# Editing a minibinder against a bacterial DUF1653 domain

The target is a DUF1653 domain-containing protein from bacteria, and the binder is a 68-residue minibinder.

Target sequence: MEWISFFGPRRPINGQKVYYFGEAIGVWRGRYEIHHEDLVCEHILICEENPGIVDRMDAPWWQPYEGQPKPQRPETDYPKDYPNS

Starting binder sequence: GLRVDLKIERDANGNFRVVVRFSDGVVQVLGPYPTRREARAAKDRAFAIAAANPDSQRRIQRELRRLQ

Backbone model:
Amino acid sequence: MEWISFFGPRRPINGQKVYYFGEAIGVWRGRYEIHHEDLVCEHILICEENPGIVDRMDAPWWQPYEGQPKPQRPETDYPKDYPNS
Amino acid sequence: GLRVDLKIERDANGNFRVVVRFSDGVVQVLGPYPTRREARAAKDRAFAIAAANPDSQRRIQRELRRLQ
């Protein structure tokens, strides 16, 4: 399965299980959630292995988790559409 | 249990910072960083520190100060 940019047109849906990637942490399994708090909509990743850690969404790459084993890391750490600024 | 909320924010100067929020209201800030990639790398390190210390906010805070 291919890695998908978190900043591209295809986004996870609320509650979707994903693999996600970060350059200093590697590949992790998590659940993507959309939380609404007053007029603010927040997209978060909840780490399955450490659910007390809430990562507010800015990871570069994801793919759907459908039971497959951990994929190899993406060929580049950041997609071309990653918002550096 | 111990809860840690990790976020990247853009500041007024166009730099980025990592905001680490604990459930007791304590906030620690890493940065500033000139790019979102650098802030993301710092947030990944904060994530690893929190994951390694799931039962001690004091240890997490101490290790985060070394990133500052």

Nothing here was measured: the structures are computed, and so are the outcomes, which reflect how a structure prediction model rated the interface of each variant.

## 1. L6W and R37M

This variant changed L6, on the binder's first strand, and R37, on its first helix. Together, L6W and R37M appear to impair binding to the target badly, by the model's prediction. In the template (the best design so far, here the starting one), L6 paired backbone to backbone with the target's V54 and R56. R37 lay against Y78, Y82 and N84 and hydrogen-bonded to N84. The model found no placement it trusted for the variant, so the new contacts can't be read. One possible reason is that methionine cannot replace arginine's hydrogen bond, but the two edits were not separated. The template stayed as it was.

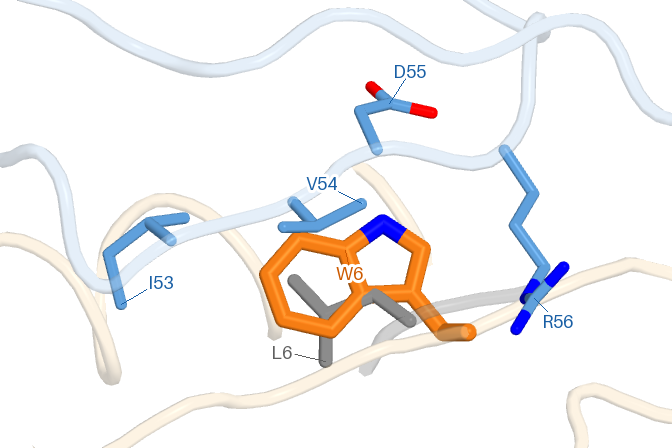
Close-up of L6W, with the old side chain in gray, the new one in orange and target residues I53, V54, D55 and R56 in blue. The close-ups each come from a single predicted structure, whose polar contacts are dashed; the text counts only contacts that most of the models share.

## 2. L6I, K7E and A50V

Two neighbors on strand 1 and one helix residue changed together. For L6I, K7E and A50V, the model expects binding to fall a long way. In the template, L6 made its backbone pairing with V54 and R56, K7 rested against the target's R56, and A50 touched I53. No reliable pose came back for the variant. K7E is a plausible contributor, since it puts a negative charge near the target's E42, but the trial can't single it out. None of the three edits was kept.

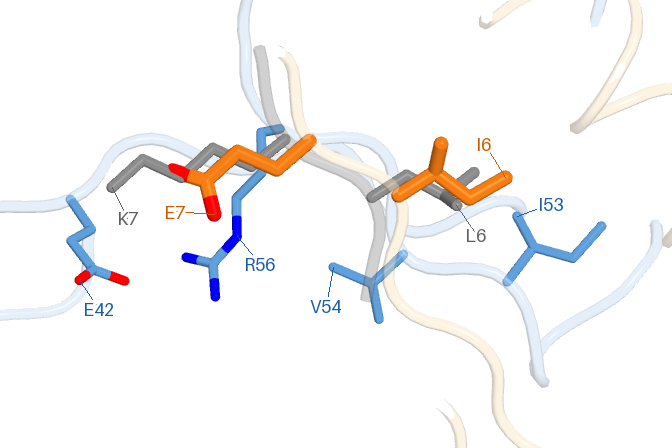
Close-up of L6I and K7E beside target residues E42, I53, V54 and R56.

## 3. F47R

F47 sits on helix 1, and this variant changed it alone. Binding to the target after F47R: greatly reduced, tentatively, in the model's prediction. The template's phenylalanine packed against I25, W28, C47 and I53 of the target, a largely hydrophobic patch. With arginine there, the model could not dock the binder with any confidence. The likely reason is that a charged side chain is a poor replacement for a greasy one on such a surface. F47 stayed in the template.

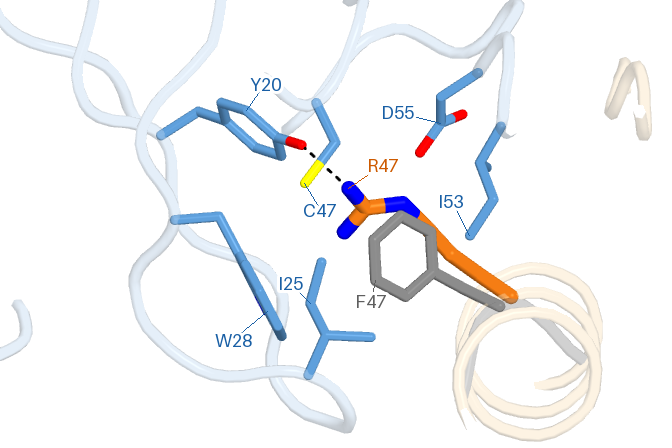
Close-up of F47R with target residues Y20, I25, W28, C47, I53 and D55.

## 4. F47E

The same helix position now took a negative charge instead of a positive one. F47E appears to impair binding to the target severely, again as a prediction. The phenylalanine being replaced was the one packed on I25, W28, C47 and I53, and the glutamate variant gave no dependable pose to compare with it. Glutamate is charged, like arginine, so the same inference fits: this patch seems to favor a nonpolar side chain. The template still carried F47.

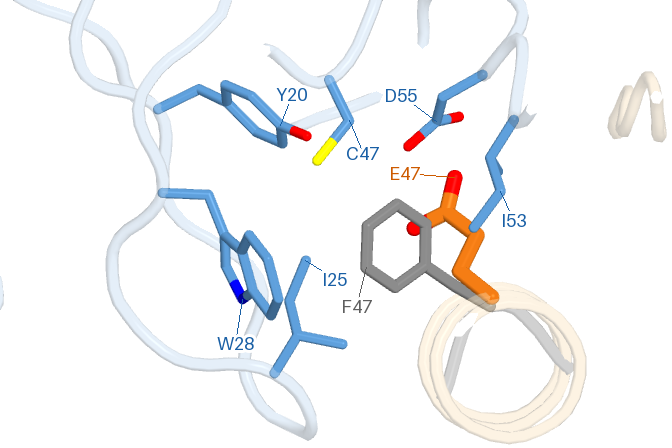
Close-up of F47E, laid onto the earlier design's pose, with target residues Y20, I25, W28, C47, I53 and D55.

## 5. L6I and D44L

This variant paired the strand edit L6I with a change at D44, on helix 1. For L6I with D44L, the model expects binding to fall steeply. D44 had touched the target's G22, A24 and I25, and its side chain had hydrogen-bonded to the backbone of E23 and A24. L6 had its usual backbone pairing with V54 and R56. The variant's pose was too uncertain to interpret. Leucine cannot make aspartate's hydrogen bonds, which may explain much of the loss, though L6I came along with it. Neither edit was carried forward.

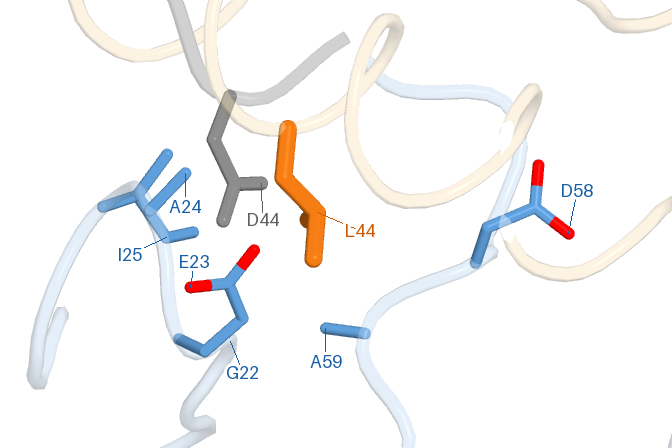
Close-up of D44L near target residues G22, E23, A24, I25, D58 and A59.

## 6. D5E, L6I and F16W

Here two strand 1 residues changed along with F16 on strand 2. Binding to the target after D5E, L6I and F16W: reduced, tentatively, in the prediction, though not as drastically as in the earlier variants. This time the pose was readable. E5 kept D5's salt bridge with the target's R56 and its packing on V54 and R56, and I6 kept the backbone pairing. F16 had packed on N84 and S85, whereas W16 only grazed S85. Farther off, K43 lost its salt bridge with D58 and its hydrogen bond to the backbone of R56, while R36 gained a salt bridge with D58. The weaker contact at position 16 and the losses at K43 may both matter, but the edits can't be told apart. The template did not change.

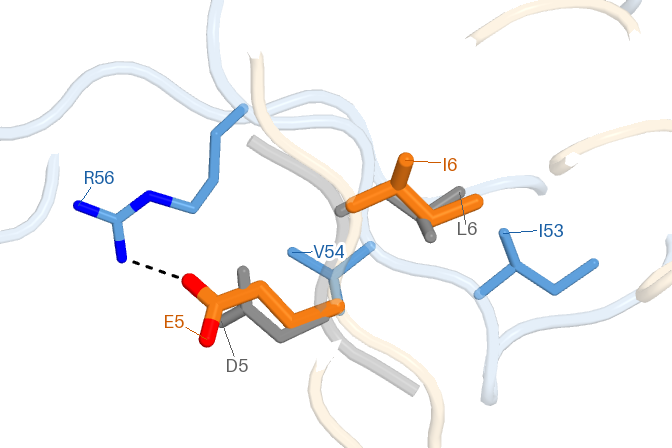
Close-up of D5E and L6I with target residues I53, V54 and R56.

## 7. L2N and R10T

Both edits were at the edge of the interface, L2 in the loop before strand 1 and R10 on the strand itself. L2N and R10T appear to have no real effect on predicted binding to the target. L2 had only brushed G52, while N2 packed on V54. R10 had scarcely met S85, and T10 made no lasting contact. Nearby, R3 picked up contacts with N50 and G52, while R36 lost its packing on N84. These small gains and losses may simply have balanced out. The template was kept without either edit.

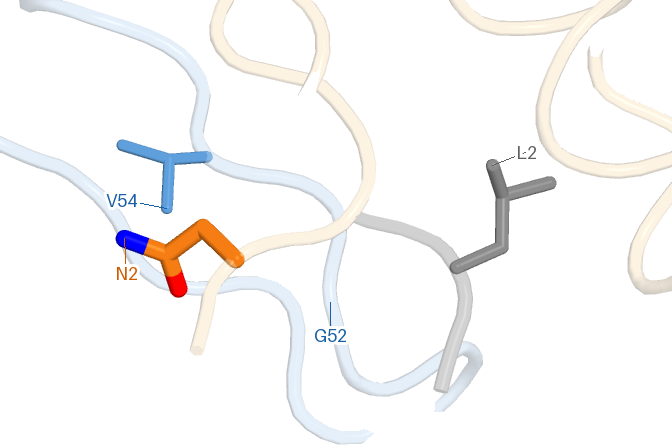
Close-up of L2N, with the old binder laid onto the new pose, near target residues G52 and V54.

## 8. K43F and F47Q

These two edits sat one turn apart on helix 1. For K43F and F47Q, the model expects binding to fall by a large margin. K43 had formed salt bridges with the target's D55 and D58 and a hydrogen bond to the backbone of R56. F47 had filled the patch of I25, W28, C47 and I53. The variant produced no trustworthy pose. Phenylalanine cannot offer a positive charge to two aspartates, and glutamine is polar where the surface is mostly not, so either edit could be to blame. Both were dropped.

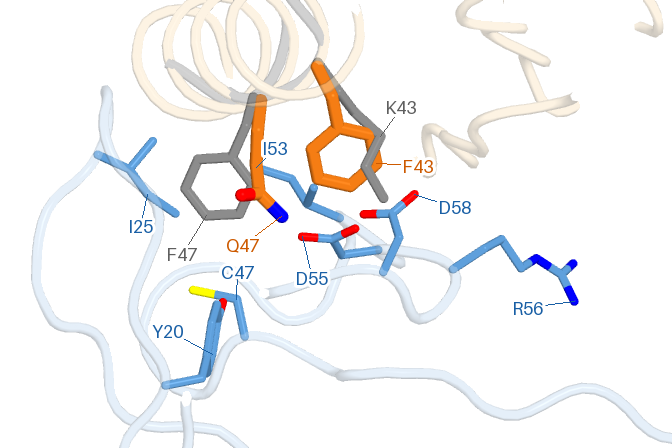
Close-up of K43F and F47Q, laid onto the earlier design's pose, with target residues Y20, I25, C47, I53, D55, R56 and D58.

## 9. L2T and A41L

One edit fell in the loop before strand 1 and the other on helix 1. Binding to the target after L2T and A41L: improved, tentatively, according to the model. T2 brushed G52 just as L2 had, and L41 packed on the target's E23 just as A41 had. R37 gained a backbone hydrogen bond to N84 but lost its packing on Y82. Leucine is larger than alanine and could cover more surface, but the listed contacts barely changed and don't really account for the gain. Both edits entered the template, and neither can claim the credit alone.

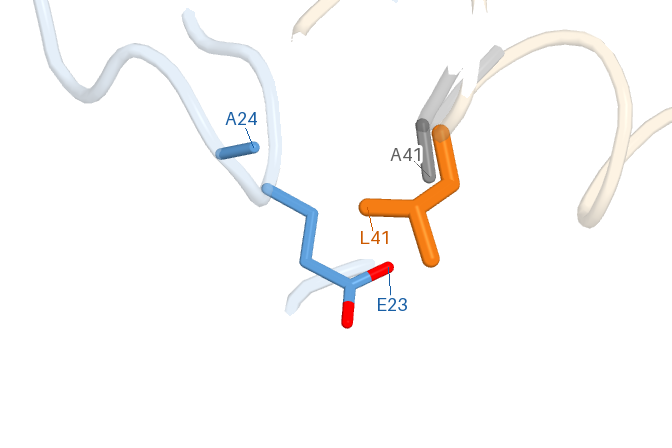
Close-up of A41L beside target residues E23 and A24.

## 10. F47R

The arginine edit returned, now on a template with T2 and L41. F47R again appears to impair binding to the target strongly, in the model's view. This time there was a pose to read. R47 packed on Y20, C47 and I53, hydrogen-bonded to Y20 and formed a salt bridge with D55. In exchange, the contacts with I25 and W28 disappeared, R40 lost its own salt bridge with D55, and D44 no longer packed on G22. The inference from before still holds: new polar contacts did not make up for the lost hydrophobic packing. F47 remained.

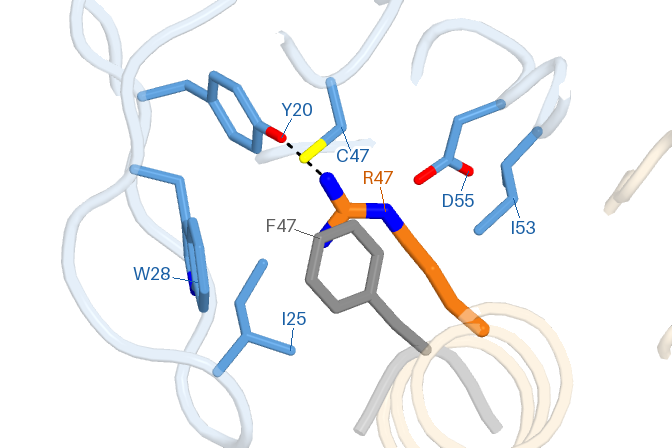
Close-up of F47R on the updated template, with target residues Y20, I25, W28, C47, I53 and D55.

## 11. D44L

Here the D44 edit was tested by itself. For D44L, the model expects binding to fall heavily. The template's D44 packed on G22, A24 and I25 and hydrogen-bonded to the backbone of E23 and A24. With leucine, no pose was convincing enough to show what replaced those contacts. With no other edit involved, the likely cause is the loss of a polar side chain that could hydrogen-bond there. D44 was retained.

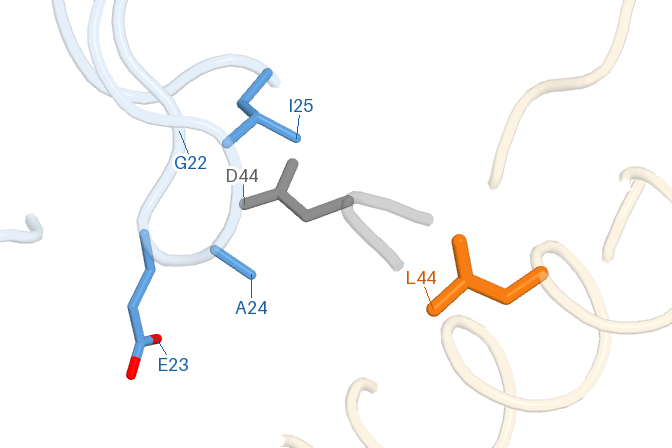
Close-up of D44L, laid onto the earlier design's pose, with target residues G22, E23, A24 and I25.

## 12. A51M

A51 lies on helix 1, one turn beyond F47. Binding to the target after A51M: unchanged, tentatively, as the model sees it. The alanine had made only slight contact with W28, N50 and I53. The longer methionine packed on all three and on C47 and E49 as well. That is a clear gain in contact with no predicted benefit, and the contacts don't say why. The template kept A51.

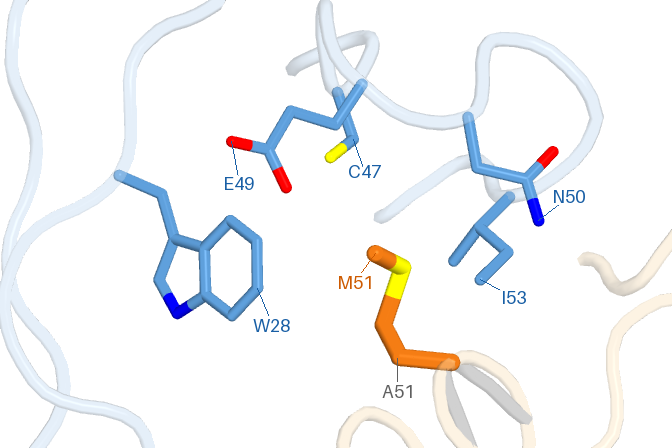
Close-up of A51M with target residues W28, C47, E49, N50 and I53.

## 13. L6W, K7R and F16V

All three edits were on the binder's strands. L6W, K7R and F16V together appear to impair binding to the target by a wide margin, as predicted. In the template, L6 paired with the backbone of V54 and R56, K7 formed a salt bridge with E42 and packed on R56, and F16 packed on S85. The model gave no pose solid enough to show their replacements at work. K7R preserves the positive charge, so charge loss at that position can't be the reason, and the contacts offer no clear answer. The template was unaltered.

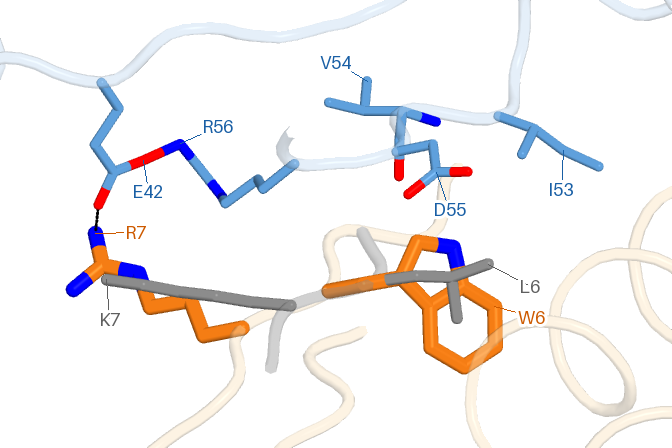
Close-up of L6W and K7R with target residues E42, I53, V54, D55 and R56.

## 14. R45Y

R45 sits on helix 1, beside D44. For R45Y, the model expects binding to rise. The arginine had scarcely met the target's A24, while the tyrosine packed against it. No other contact changed noticeably, and this was the only edit, so the gain belongs to Y45. An aromatic ring probably suits a small nonpolar neighbor like A24 better than a charged chain does. Y45 joined T2 and L41 in the template.

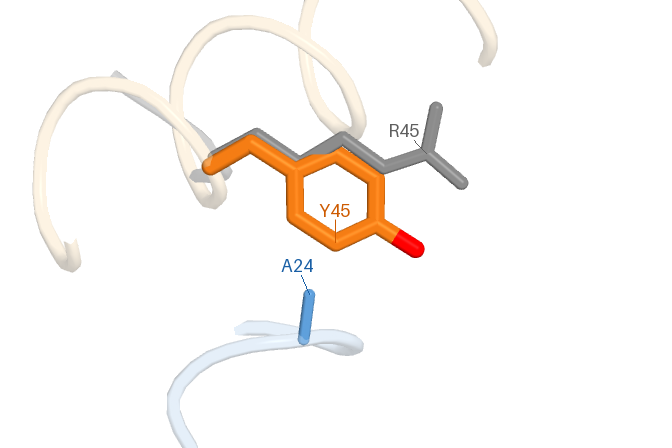
Close-up of R45Y beside target residue A24.

## 15. I8V, F47I and A51H

This variant combined a strand 1 edit with two on helix 1. Binding to the target after I8V, F47I and A51H: improved, tentatively, by the model's estimate. V8 packed on D58 as I8 had. I47 kept contact with I25, W28 and I53 and touched D55, but lost Y20 and C47. H51 packed on W28 and I53 and hydrogen-bonded to E49, where alanine had done little. Isoleucine is still hydrophobic, which may be why position 47 tolerated it, and the new bond to E49 may have helped. The trial can't divide the credit, and all three edits went into the template.

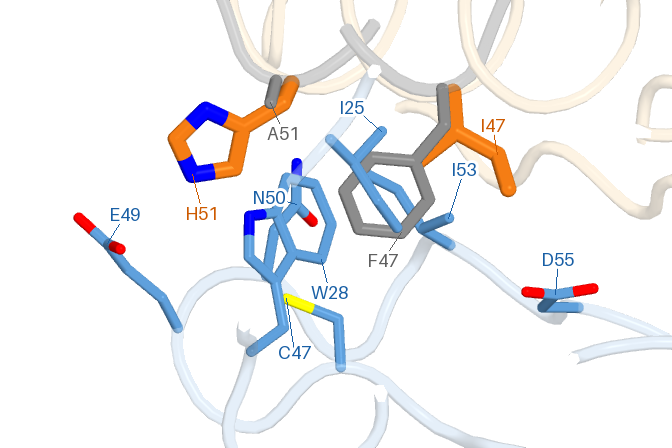
Close-up of F47I and A51H with target residues I25, W28, C47, E49, N50, I53 and D55.

## 16. D44Y

Position 44 was changed alone once more, this time to an aromatic residue. D44Y appears to impair binding to the target greatly, going by the prediction. Y44 still packed on I25, and it gained packing on D55, D58 and A59 plus hydrogen bonds to D55 and the backbone of A59. It lost D44's contacts with G22 and A24 and its hydrogen bonds to the backbone of E23 and A24. R36 also shifted, trading its bond to the backbone of P83 for one to S85. Tyrosine is much bulkier than aspartate, which may be why it settled elsewhere. D44 stayed.

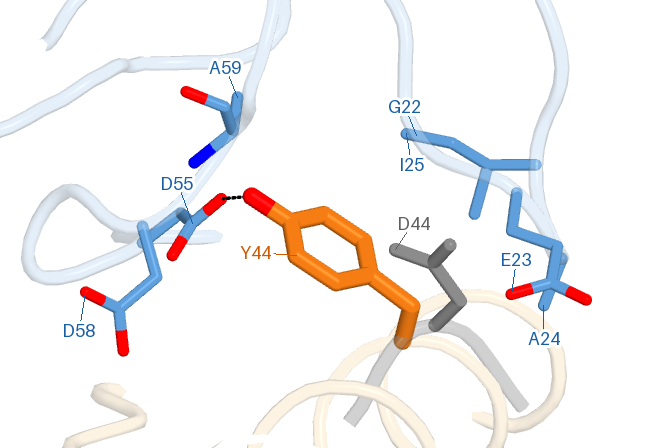
Close-up of D44Y with target residues G22, E23, A24, I25, D55, D58 and A59.

## 17. P54A

P54 sits in the loop after helix 1. For P54A, the model expects binding to fall. Both the proline and the alanine made only slight contact with the target's N50, and V4 even gained some packing on I53. The contacts don't explain the drop. The template kept P54.

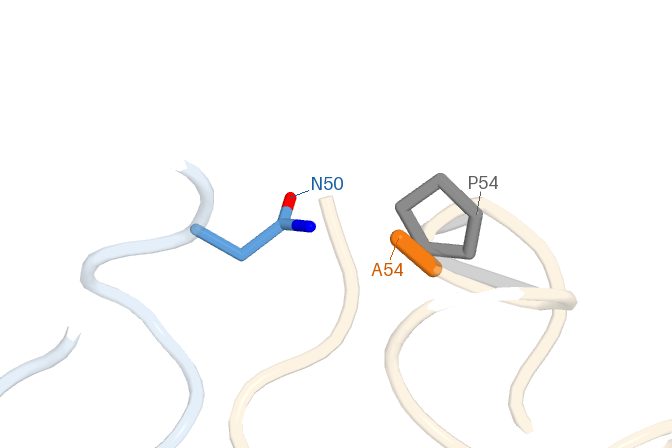
Close-up of P54A near target residue N50.

## 18. R37T, D44E and Y45S

Three edits fell close together on helix 1. Binding to the target after R37T, D44E and Y45S: much reduced, tentatively, in the model's reckoning. T37 hydrogen-bonded to N84 but lost R37's packing on Y78, Y82 and N84. E44 reproduced every contact listed for D44. S45 hardly reached A24, where Y45 had packed. Elsewhere, I47 lost W28 and H51 lost its bond to E49. The smaller side chains at 37 and 45 may have cost useful contact, but no single edit can be blamed. None was adopted.

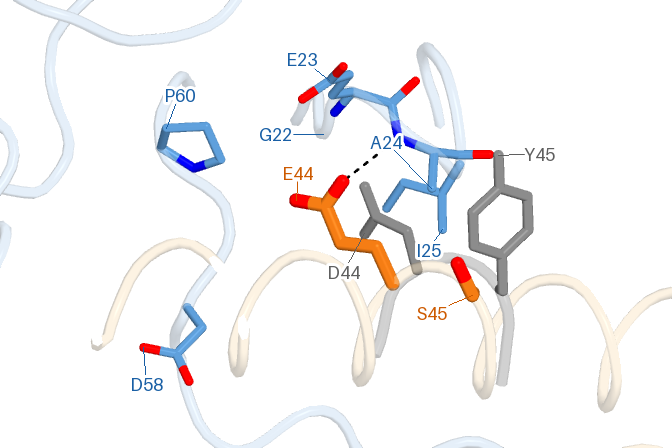
Close-up of D44E and Y45S with target residues G22, E23, A24, I25, D58 and P60.

## The design that came out

The best design overall was the variant from trial 15, which carries L2T, I8V, A41L, R45Y, F47I and A51H. Its binding is predicted to be far better than that of the starting design.

Final binder sequence: GTRVDLKVERDANGNFRVVVRFSDGVVQVLGPYPTRREARLAKDYAIAIAHANPDSQRRIQRELRRLQ

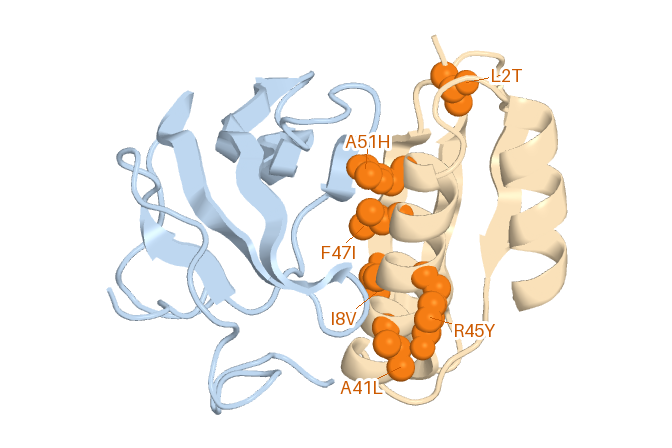
The whole final complex, with the target in pale blue, the binder in pale orange and the side chains that differ from the start as orange spheres.

## What this target wants from a binder

The predictions favor a helix with a hydrophobic residue at position 47, facing the target's I25, W28 and I53. Phenylalanine and isoleucine both served there, while arginine and glutamate fared far worse, as did glutamine alongside K43F. Position 44 favors aspartate, which reaches the backbone of E23 and A24. Leucine and tyrosine each failed there in the model when tested alone, and glutamate remains unresolved. Next door, tyrosine at 45 is the clearest single gain, packing on A24.

Positive charge appears to suit positions 40 and 43, which face D55 and D58, although K43 was changed only once, with another edit, and R40 never was. R37 is worth keeping for its contacts with Y78, Y82 and N84, since both variants that replaced it fell sharply, each with other edits present. Histidine at 51 and leucine at 41 arrived in improved combinations, so their own value is unproven.

On strand 1, the backbone pairing with V54 and R56 runs through position 6. Every variant that changed L6 was predicted to be worse, always with company, so leaving it alone is the cautious choice. The same caution covers D5, K7 and F16. P54 is also best left in place, for reasons the contacts don't reveal. Above all, the predictions advise against placing charge in the hydrophobic patch, and against assuming that more contacts mean better binding: A51M added several for no predicted gain.